# Reading mutations in a minibinder against a YopX domain protein

Target, a YopX protein domain-containing protein from Bacteroidales: MYKNHLTLQDIHIGDWVQEYSEITDKLSIPMYVSAIFENGDVYLDFNGNESDVWEEEIENIVPIQINEDILKGFGFEHDKDIGGFFLRVGDRELYVHRFQYDLSMWVLQFGDNVQYTPTCRNIHELQHAYYEYTHDPLVLNWKGV

Starting design, a 63-residue minibinder: LKEYIRRLKAIYREVRAARREGAARVKAKGGGASEAELQYVRTLTQQEKILYLRLMELMKQAQ

The two are predicted to dock like this:
Amino acid sequence: MYKNHLTLQDIHIGDWVQEYSEITDKLSIPMYVSAIFENGDVYLDFNGNESDVWEEEIENIVPIQINEDILKGFGFEHDKDIGGFFLRVGDRELYVHRFQYDLSMWVLQFGDNVQYTPTCRNIHELQHAYYEYTHDPLVLNWKGV
Amino acid sequence: LKEYIRRLKAIYREVRAARREGAARVKAKGGGASEAELQYVRTLTQQEKILYLRLMELMKQAQ
């Protein structure tokens, strides 16, 4: 299990991330950032939570790497005709494809017009790319795999 | 399920705080800690692991 370091500047409210637990050497369930504090504290929440949020330090927050199972867990469906993953977000059809020159990376495409974002490795980067292009937040819900 | 998760979170935070404090004391003694101090930290570590894993499972069920 490997930890990638994130800083307070790397994350935004609504970003999906995980906590790495050193004592168990395991990742938490996926959660989203609900608050960020100057002292490095971060509040994490999850869909359906009706209790206190999970409090954690930025040093223990790691990105969620994009893969097919992760995309399916966020509700994306595989589209065999285009070879990528599809999610309907309001009026938009959101497509996520592997980057042809580096299969560990993914690109975001909007509709039939070829408007590609920069490559992404992690879910929060996908959310940022969506926001930069649409000026709307990409609100995801984790449904599990 | 909500209230149970809240109660476990509170216990978890207290156990983690106690474990962190005890571990810091043991480290500061540089091999001079008593066996009782070492066992206290080991016990808290095991309790913290159990609570963490249980909380993750309960939070997963609440999604």

The site on the target combines strand residues, including Glu19, Ser21, Lys26, Leu27 and Trp54 to Glu57, with loop residues such as Ile23, Thr24, Ser28 to Pro30 and Phe46 to Asp52. All structures and binding outcomes here come from computation, and none has been measured. Each variant is made from and compared with the parent, meaning the best design so far.

## Y52S

Q: Suppose Y52S is present in helix 2. Does the design become a poorer binder?

A: Yes, it is predicted to be poorer, and the starting design remains the parent. Serine keeps a hydroxyl but gives up tyrosine's aromatic ring. Neither design can be placed reliably on the target, so contacts cannot explain the difference.

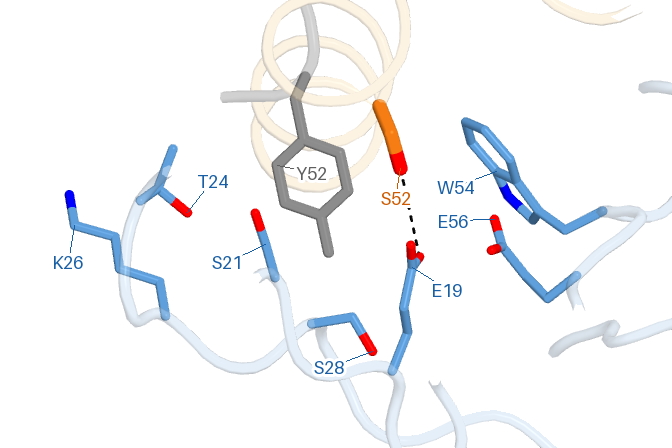
Y52S, with the old side chain in gray, the new one in orange, and target residues including Glu19, Ser21, Thr24 and Trp54 in blue. In every panel, a dashed line is a polar contact in that particular model; a bond that most other predictions lack is treated as absent in the text.

## A62L

Q: Predict the effect of A62L, at the end of helix 2, on complex formation.

A: Complex formation is predicted to be favoured, and this variant becomes the parent. The Ala62 design has no dependable placement, whereas the variant settles with Leu62 against target Phe46. The longer nonpolar side chain probably reaches an aromatic surface that alanine's methyl group cannot cover.

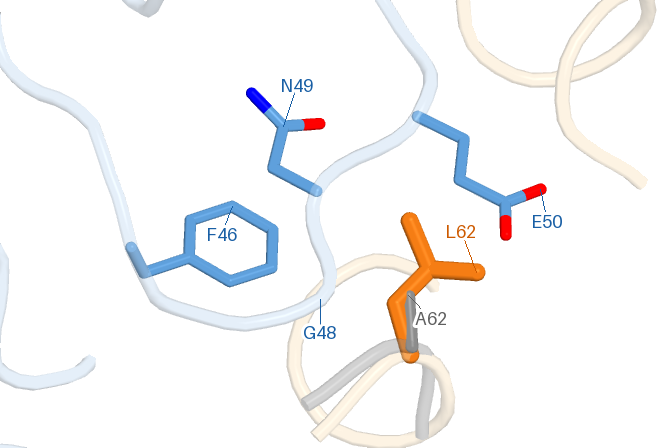
A62L beside target Phe46, Gly48, Asn49 and Glu50.

## M56V

Q: Should I expect M56V, in helix 2, to leave binding intact or change it?

A: Expect a change for the worse, so Met56 stays. In the parent it lies against target Ser28, Ile29 and Trp54; with valine, the binder's placement becomes uncertain. Valine is also nonpolar, but short and branched, which suggests that methionine's reach and flexibility matter.

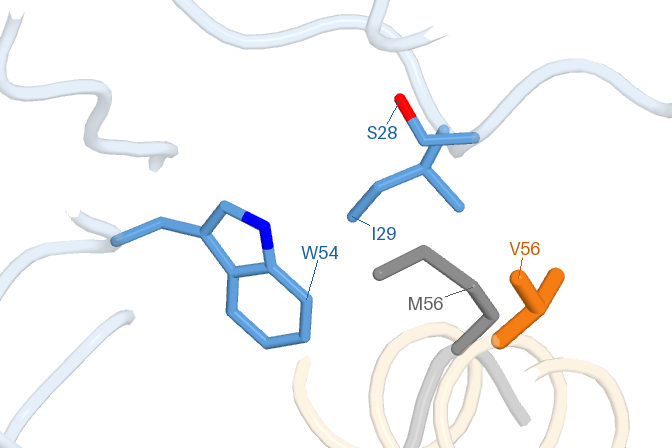
M56V with target Ser28, Ile29 and Trp54.

## K49A

Q: What happens to binding in the K49A variant?

A: Predicted binding stays put, and the parent is unchanged. Lys49, in helix 2, rests on target Ile23 and Thr24, which alanine only grazes. Neither the charge nor the fuller contact with this loop appears to contribute much.

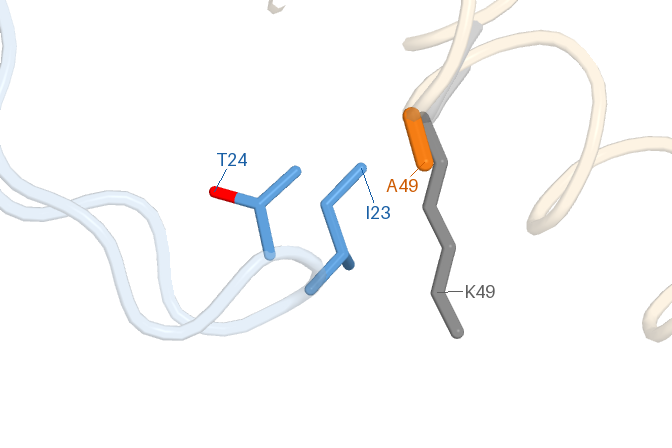
K49A next to target Ile23 and Thr24.

## L62W

Q: Gain, loss or no change from L62W?

A: A predicted loss, so Leu62 is kept. Leucine sits against target Phe46, while the tryptophan variant has no well-defined binding arrangement. With both alanine and tryptophan faring worse, this position seems to suit a medium-sized nonpolar side chain.

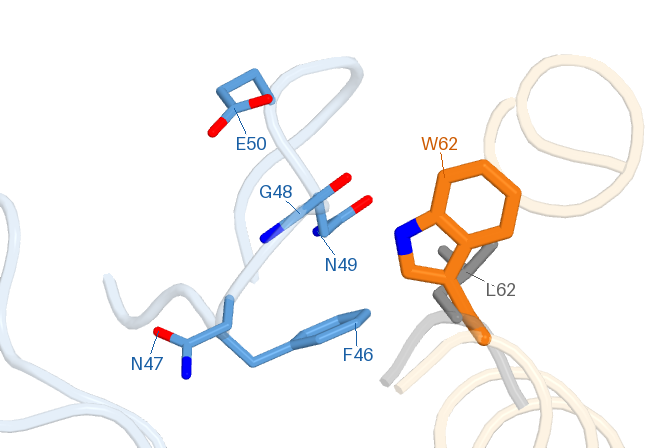
L62W near the target stretch from Phe46 to Glu50.

## E48D

Q: Suppose helix 2 carries E48D. Is the design a poorer binder?

A: No, it is modelled as about as good as before, and the parent keeps Glu48. Either acidic side chain touches target Ile23. Elsewhere, binder Arg13 gains a salt bridge to target Glu55 and binder Lys9 loses its contact with target Trp54, with no evident net effect.

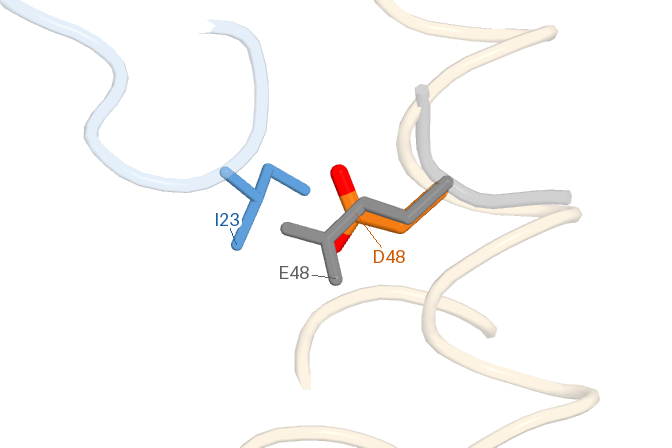
E48D alongside target Ile23.

## Y52W

Q: Predict how Y52W affects complex formation.

A: Complex formation is predicted to be strongly favoured, and the parent becomes Y52W+A62L. Binder Tyr52 contacts target Glu19, Ser21, Thr24 and Trp54. Tryptophan keeps these neighbours, extends to target Lys26, Leu27 and Ser28, and forms a hydrogen bond with Glu19.

The indole ring offers a broader flat surface than tyrosine, along with an NH that can donate to a carboxylate. Wider coverage and the hydrogen bond plausibly both help, though this variant cannot separate them.

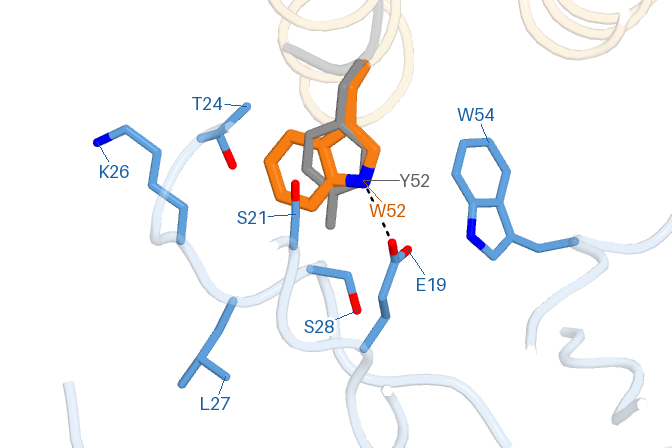
Y52W among target Glu19, Ser21, Thr24, Lys26, Leu27, Ser28 and Trp54.

## M59F

Q: Should I expect binding to remain as it is with M59F, in helix 2, or to change?

A: Expect it to remain intact; the mutation is not carried forward. Met59 nestles against target Ile29, Phe46 and Trp54. Phenylalanine does the same and also reaches target Met31, while binder Arg13 loses its salt bridge to target Asp52. This hydrophobic patch seems to accept either a flexible or an aromatic nonpolar partner.

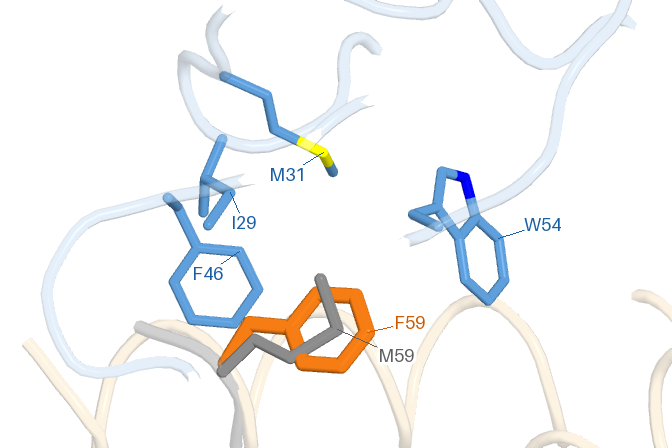
M59F with target Ile29, Met31, Phe46 and Trp54.

## M56N

Q: What happens to binding with M56N?

A: It is predicted to go down, so Met56 is retained. In this parent, methionine touches target Ser28 and Trp54. Asparagine still meets Ser28 and hydrogen-bonds to the backbone of target Ile29, but loses Trp54. Together with the valine result, this suggests that a long nonpolar side chain is worth more here than the added polar bond.

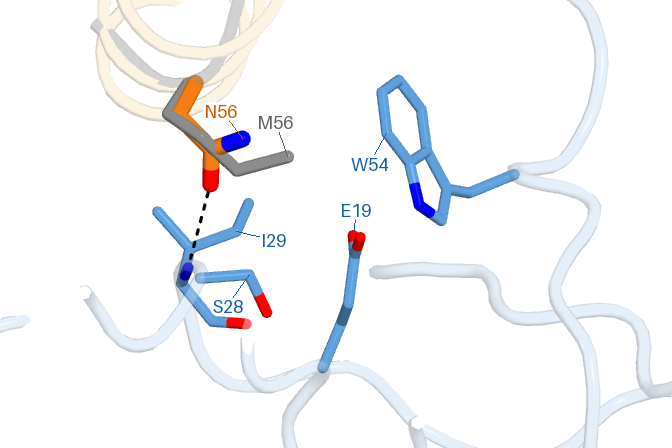
M56N near target Glu19, Ser28, Ile29 and Trp54.

## K49A in the Y52W+A62L parent

Q: Gain, loss or no change from K49A, now that the binder carries Trp52?

A: No change is predicted, and Lys49 stays. Lysine contacts target Ile23 and Thr24, whereas alanine reaches only Ile23. The same outcome in both parents strengthens the inference that this side chain adds little.

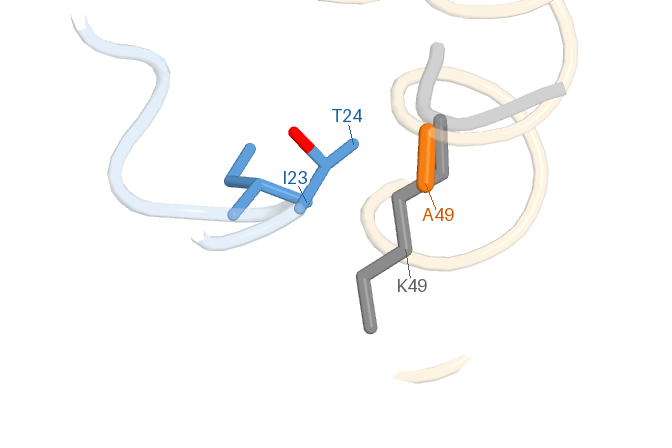
K49A shown with target Ile23 and Thr24.

## R13M

Q: Suppose R13M is introduced into helix 1. Does the binder become poorer?

A: No, computed binding is about as good as before, and the parent stands. Arg13 forms salt bridges with target Asp52 and Glu55; methionine gives these up and leans on target Trp54.

Other helix 1 contacts shift too. Binder Lys2 trades packing against target Glu50 for a hydrogen bond to the Gly48 backbone, and binder Arg6 gains one to target Ser51. Binder Lys9 loses its hydrogen bonds to target Ser51 and the Asp52 backbone, resting against Asp52 instead. These exchanges may roughly cancel.

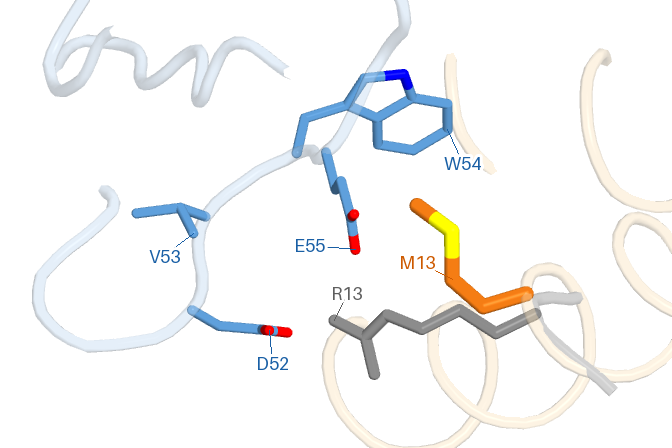
R13M beside target Asp52, Val53, Trp54 and Glu55.

## K9Y

Q: Predict the effect of K9Y, in helix 1, on complex formation.

A: It is predicted to leave complex formation essentially unaffected, so Lys9 remains. Lysine hydrogen-bonds to target Ser51 and the Asp52 backbone and lies against Trp54. Tyrosine keeps the Trp54 contact and bonds to the target's Glu55 backbone instead.

Binder Lys2 shifts its packing from target Glu50 to Asn49 and bonds to the Gly48 backbone. The salt bridge with target Asp52 passes from binder Arg13 to Arg6, and binder Trp52 loses its packing against target Glu19. Helix 1 seems to have several comparable ways of meeting this polar surface.

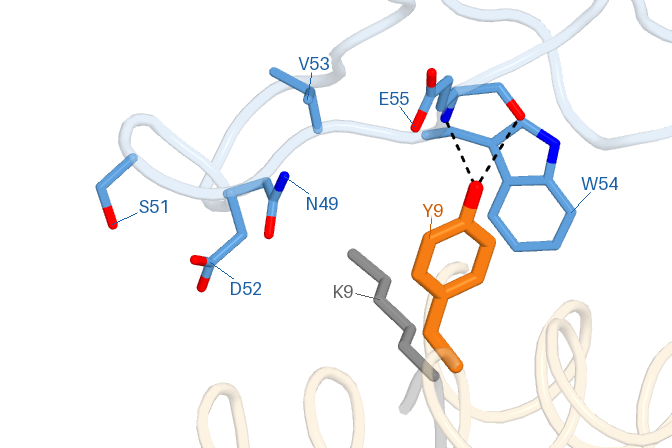
K9Y with target Asn49 and Ser51 to Glu55.

## M59N

Q: Should I expect M59N to leave binding intact or alter it?

A: Expect a large change for the worse; the parent keeps Met59. Methionine spans target Ile29, Phe46 and Trp54, but asparagine touches only Phe46. Binder Trp52 also loses contact with target Trp54, although binder Arg13 gains a hydrogen bond to the target's Val53 backbone. Since phenylalanine is tolerated, the likely cause is that a short polar amide covers this hydrophobic patch poorly.

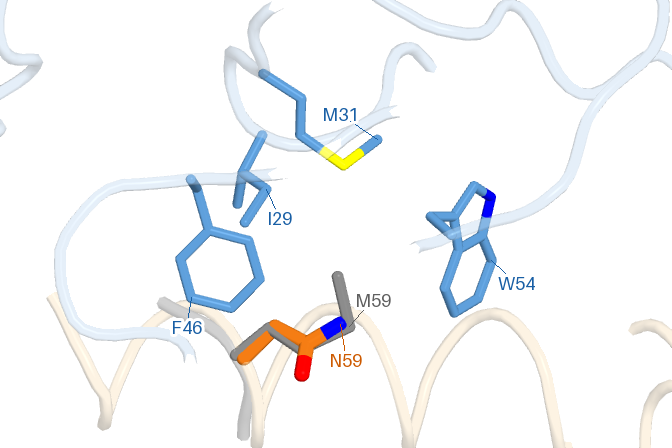
M59N among target Ile29, Met31, Phe46 and Trp54.

## R16Y

Q: What happens to binding in the R16Y variant?

A: Predicted binding falls sharply, so Arg16 is kept. This helix 1 arginine forms a salt bridge with target Glu56, and the tyrosine variant cannot be positioned with confidence. Losing a positive charge opposite an acidic strand is a plausible cause, though the ring's bulk may also contribute.

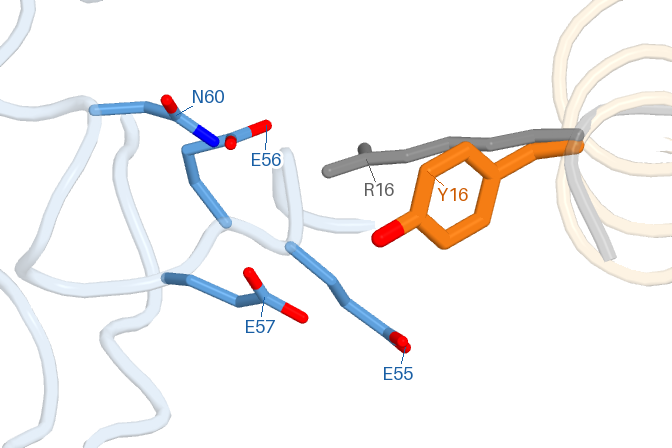
R16Y laid onto the parent's pose, with target Glu55, Glu56, Glu57 and Asn60.

## W52L

Q: Gain, loss or no change from W52L?

A: A large predicted loss, and binder Trp52 stays. Tryptophan hydrogen-bonds to target Glu19 and covers a broad surface that includes Ser21, Lys26 and Trp54. With leucine, no reliable complex emerges, suggesting that nonpolar character alone is insufficient here.

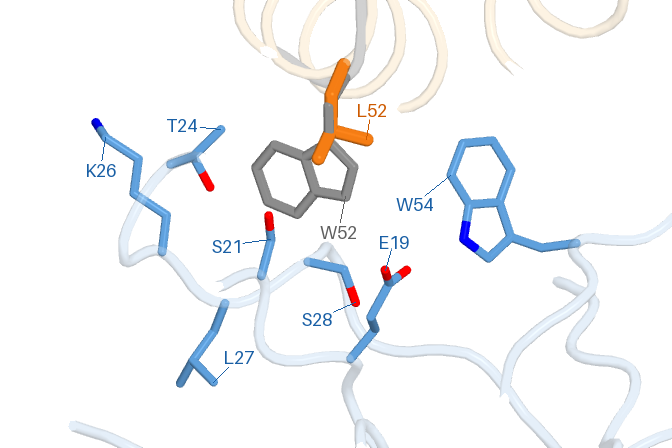
W52L with target residues including Glu19, Ser21, Lys26 and Trp54.

## W52M

Q: Suppose the binder carries W52M instead. Is it poorer than the parent?

A: Yes, it is predicted to be far poorer, and the mutation is dropped. The parent's indole fits against target Glu19 and its neighbours, whereas the variant's placement is unresolved. Methionine is long and adaptable, but apparently cannot stand in for a broad ring bearing a hydrogen-bond donor.

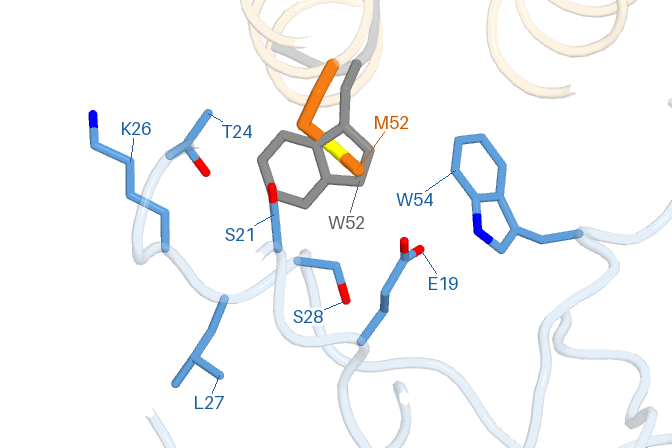
W52M near target residues including Glu19, Thr24, Ser28 and Trp54.

## R16K

Q: Predict what R16K does to complex formation.

A: Complex formation is predicted to be about the same, and the parent retains Arg16. Lysine preserves the salt bridge with target Glu56. Set beside the tyrosine result, this points to positive charge as the useful feature, more than arginine's particular shape.

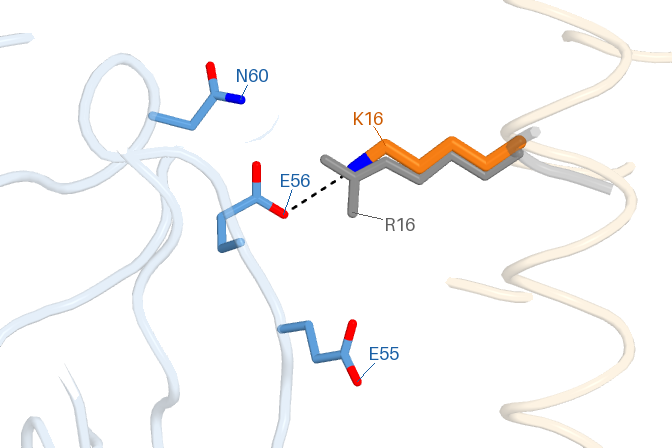
R16K beside target Glu55, Glu56 and Asn60.

## W52K

Q: Should I expect W52K to preserve binding or change it?

A: Expect it to become much worse, so binder Trp52 is retained. Lysine could in principle pair with target Glu19, tryptophan's hydrogen-bond partner, yet the variant yields no trustworthy arrangement. A complementary charge seems no substitute for the ring's extensive packing.

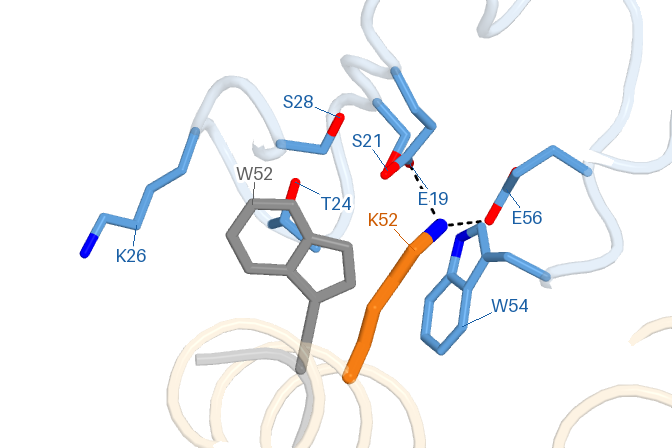
W52K with target residues including Glu19, Lys26, Trp54 and Glu56.

## K2Q

Q: What happens to binding with K2Q, at the start of helix 1?

A: It is predicted to go up, and this variant becomes the parent. Lys2 lies against target Glu50 and forms a salt bridge with it. Glutamine keeps the packing and replaces the salt bridge with hydrogen bonds to the backbone of target Gly48 and Glu50.

Binder Lys9 also gains a hydrogen bond to target Asn49, while binder Gln63 now touches target Ile29 and bonds to the Pro30 backbone. An amide can both donate and accept hydrogen bonds, which may suit the loop's backbone, although the contacts gained elsewhere could share in the effect.

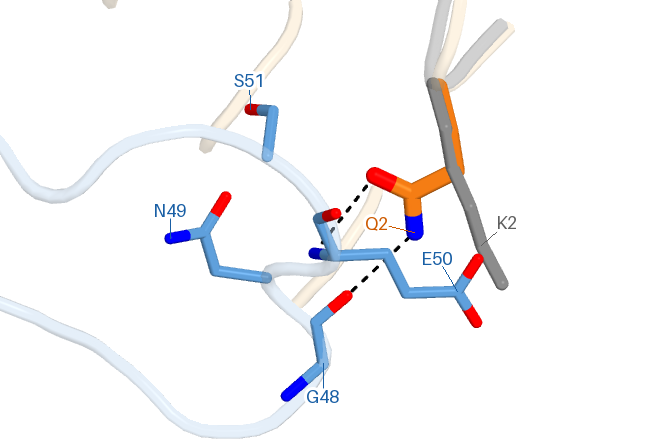
K2Q next to target Gly48, Asn49, Glu50 and Ser51.

## K2Q+Y52W+A62L

The best design overall carries K2Q+Y52W+A62L. It is predicted to bind far better than the starting design, and its interface is modelled with confidence.

Final sequence: LQEYIRRLKAIYREVRAARREGAARVKAKGGGASEAELQYVRTLTQQEKILWLRLMELMKQLQ

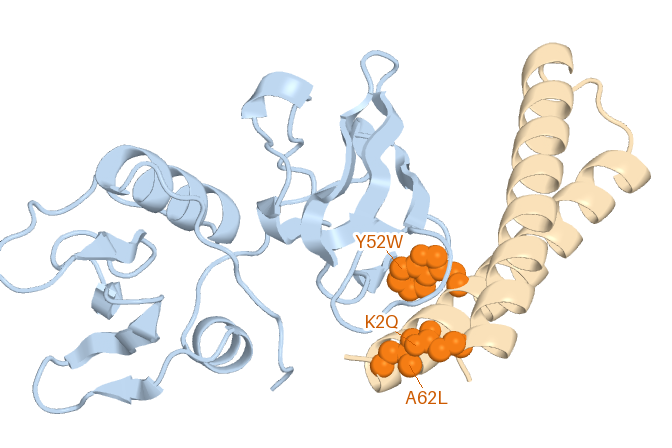
The whole final complex, with the target in pale blue, the binder in pale orange and the side chains that differ from the start as orange spheres.

## What this target wants from a binder

The predictions favour a largely nonpolar face on helix 2, anchored by tryptophan at binder position 52, where it bonds to target Glu19 and packs across the neighbouring strand and loop residues. They also favour methionine at 56 against target Ser28, Ile29 and Trp54, methionine or phenylalanine at 59 over target Ile29, Phe46 and Trp54, and leucine at 62 against target Phe46.

On helix 1, they favour arginine or lysine at 16, opposite target Glu56, and glutamine at 2, beside the backbone of target Gly48 and Glu50. Binder positions 9, 13, 48 and 49 tolerate the substitutions tried. Other modelled contacts, such as binder Tyr12 and Leu55 with target Trp54 and binder Arg20 with target Glu57, are untested.

The predictions argue most strongly against leucine, methionine or lysine at binder position 52, asparagine at 59 and tyrosine at 16. They also disfavour serine at 52, valine or asparagine at 56, and a side chain as small as alanine or as large as tryptophan at 62.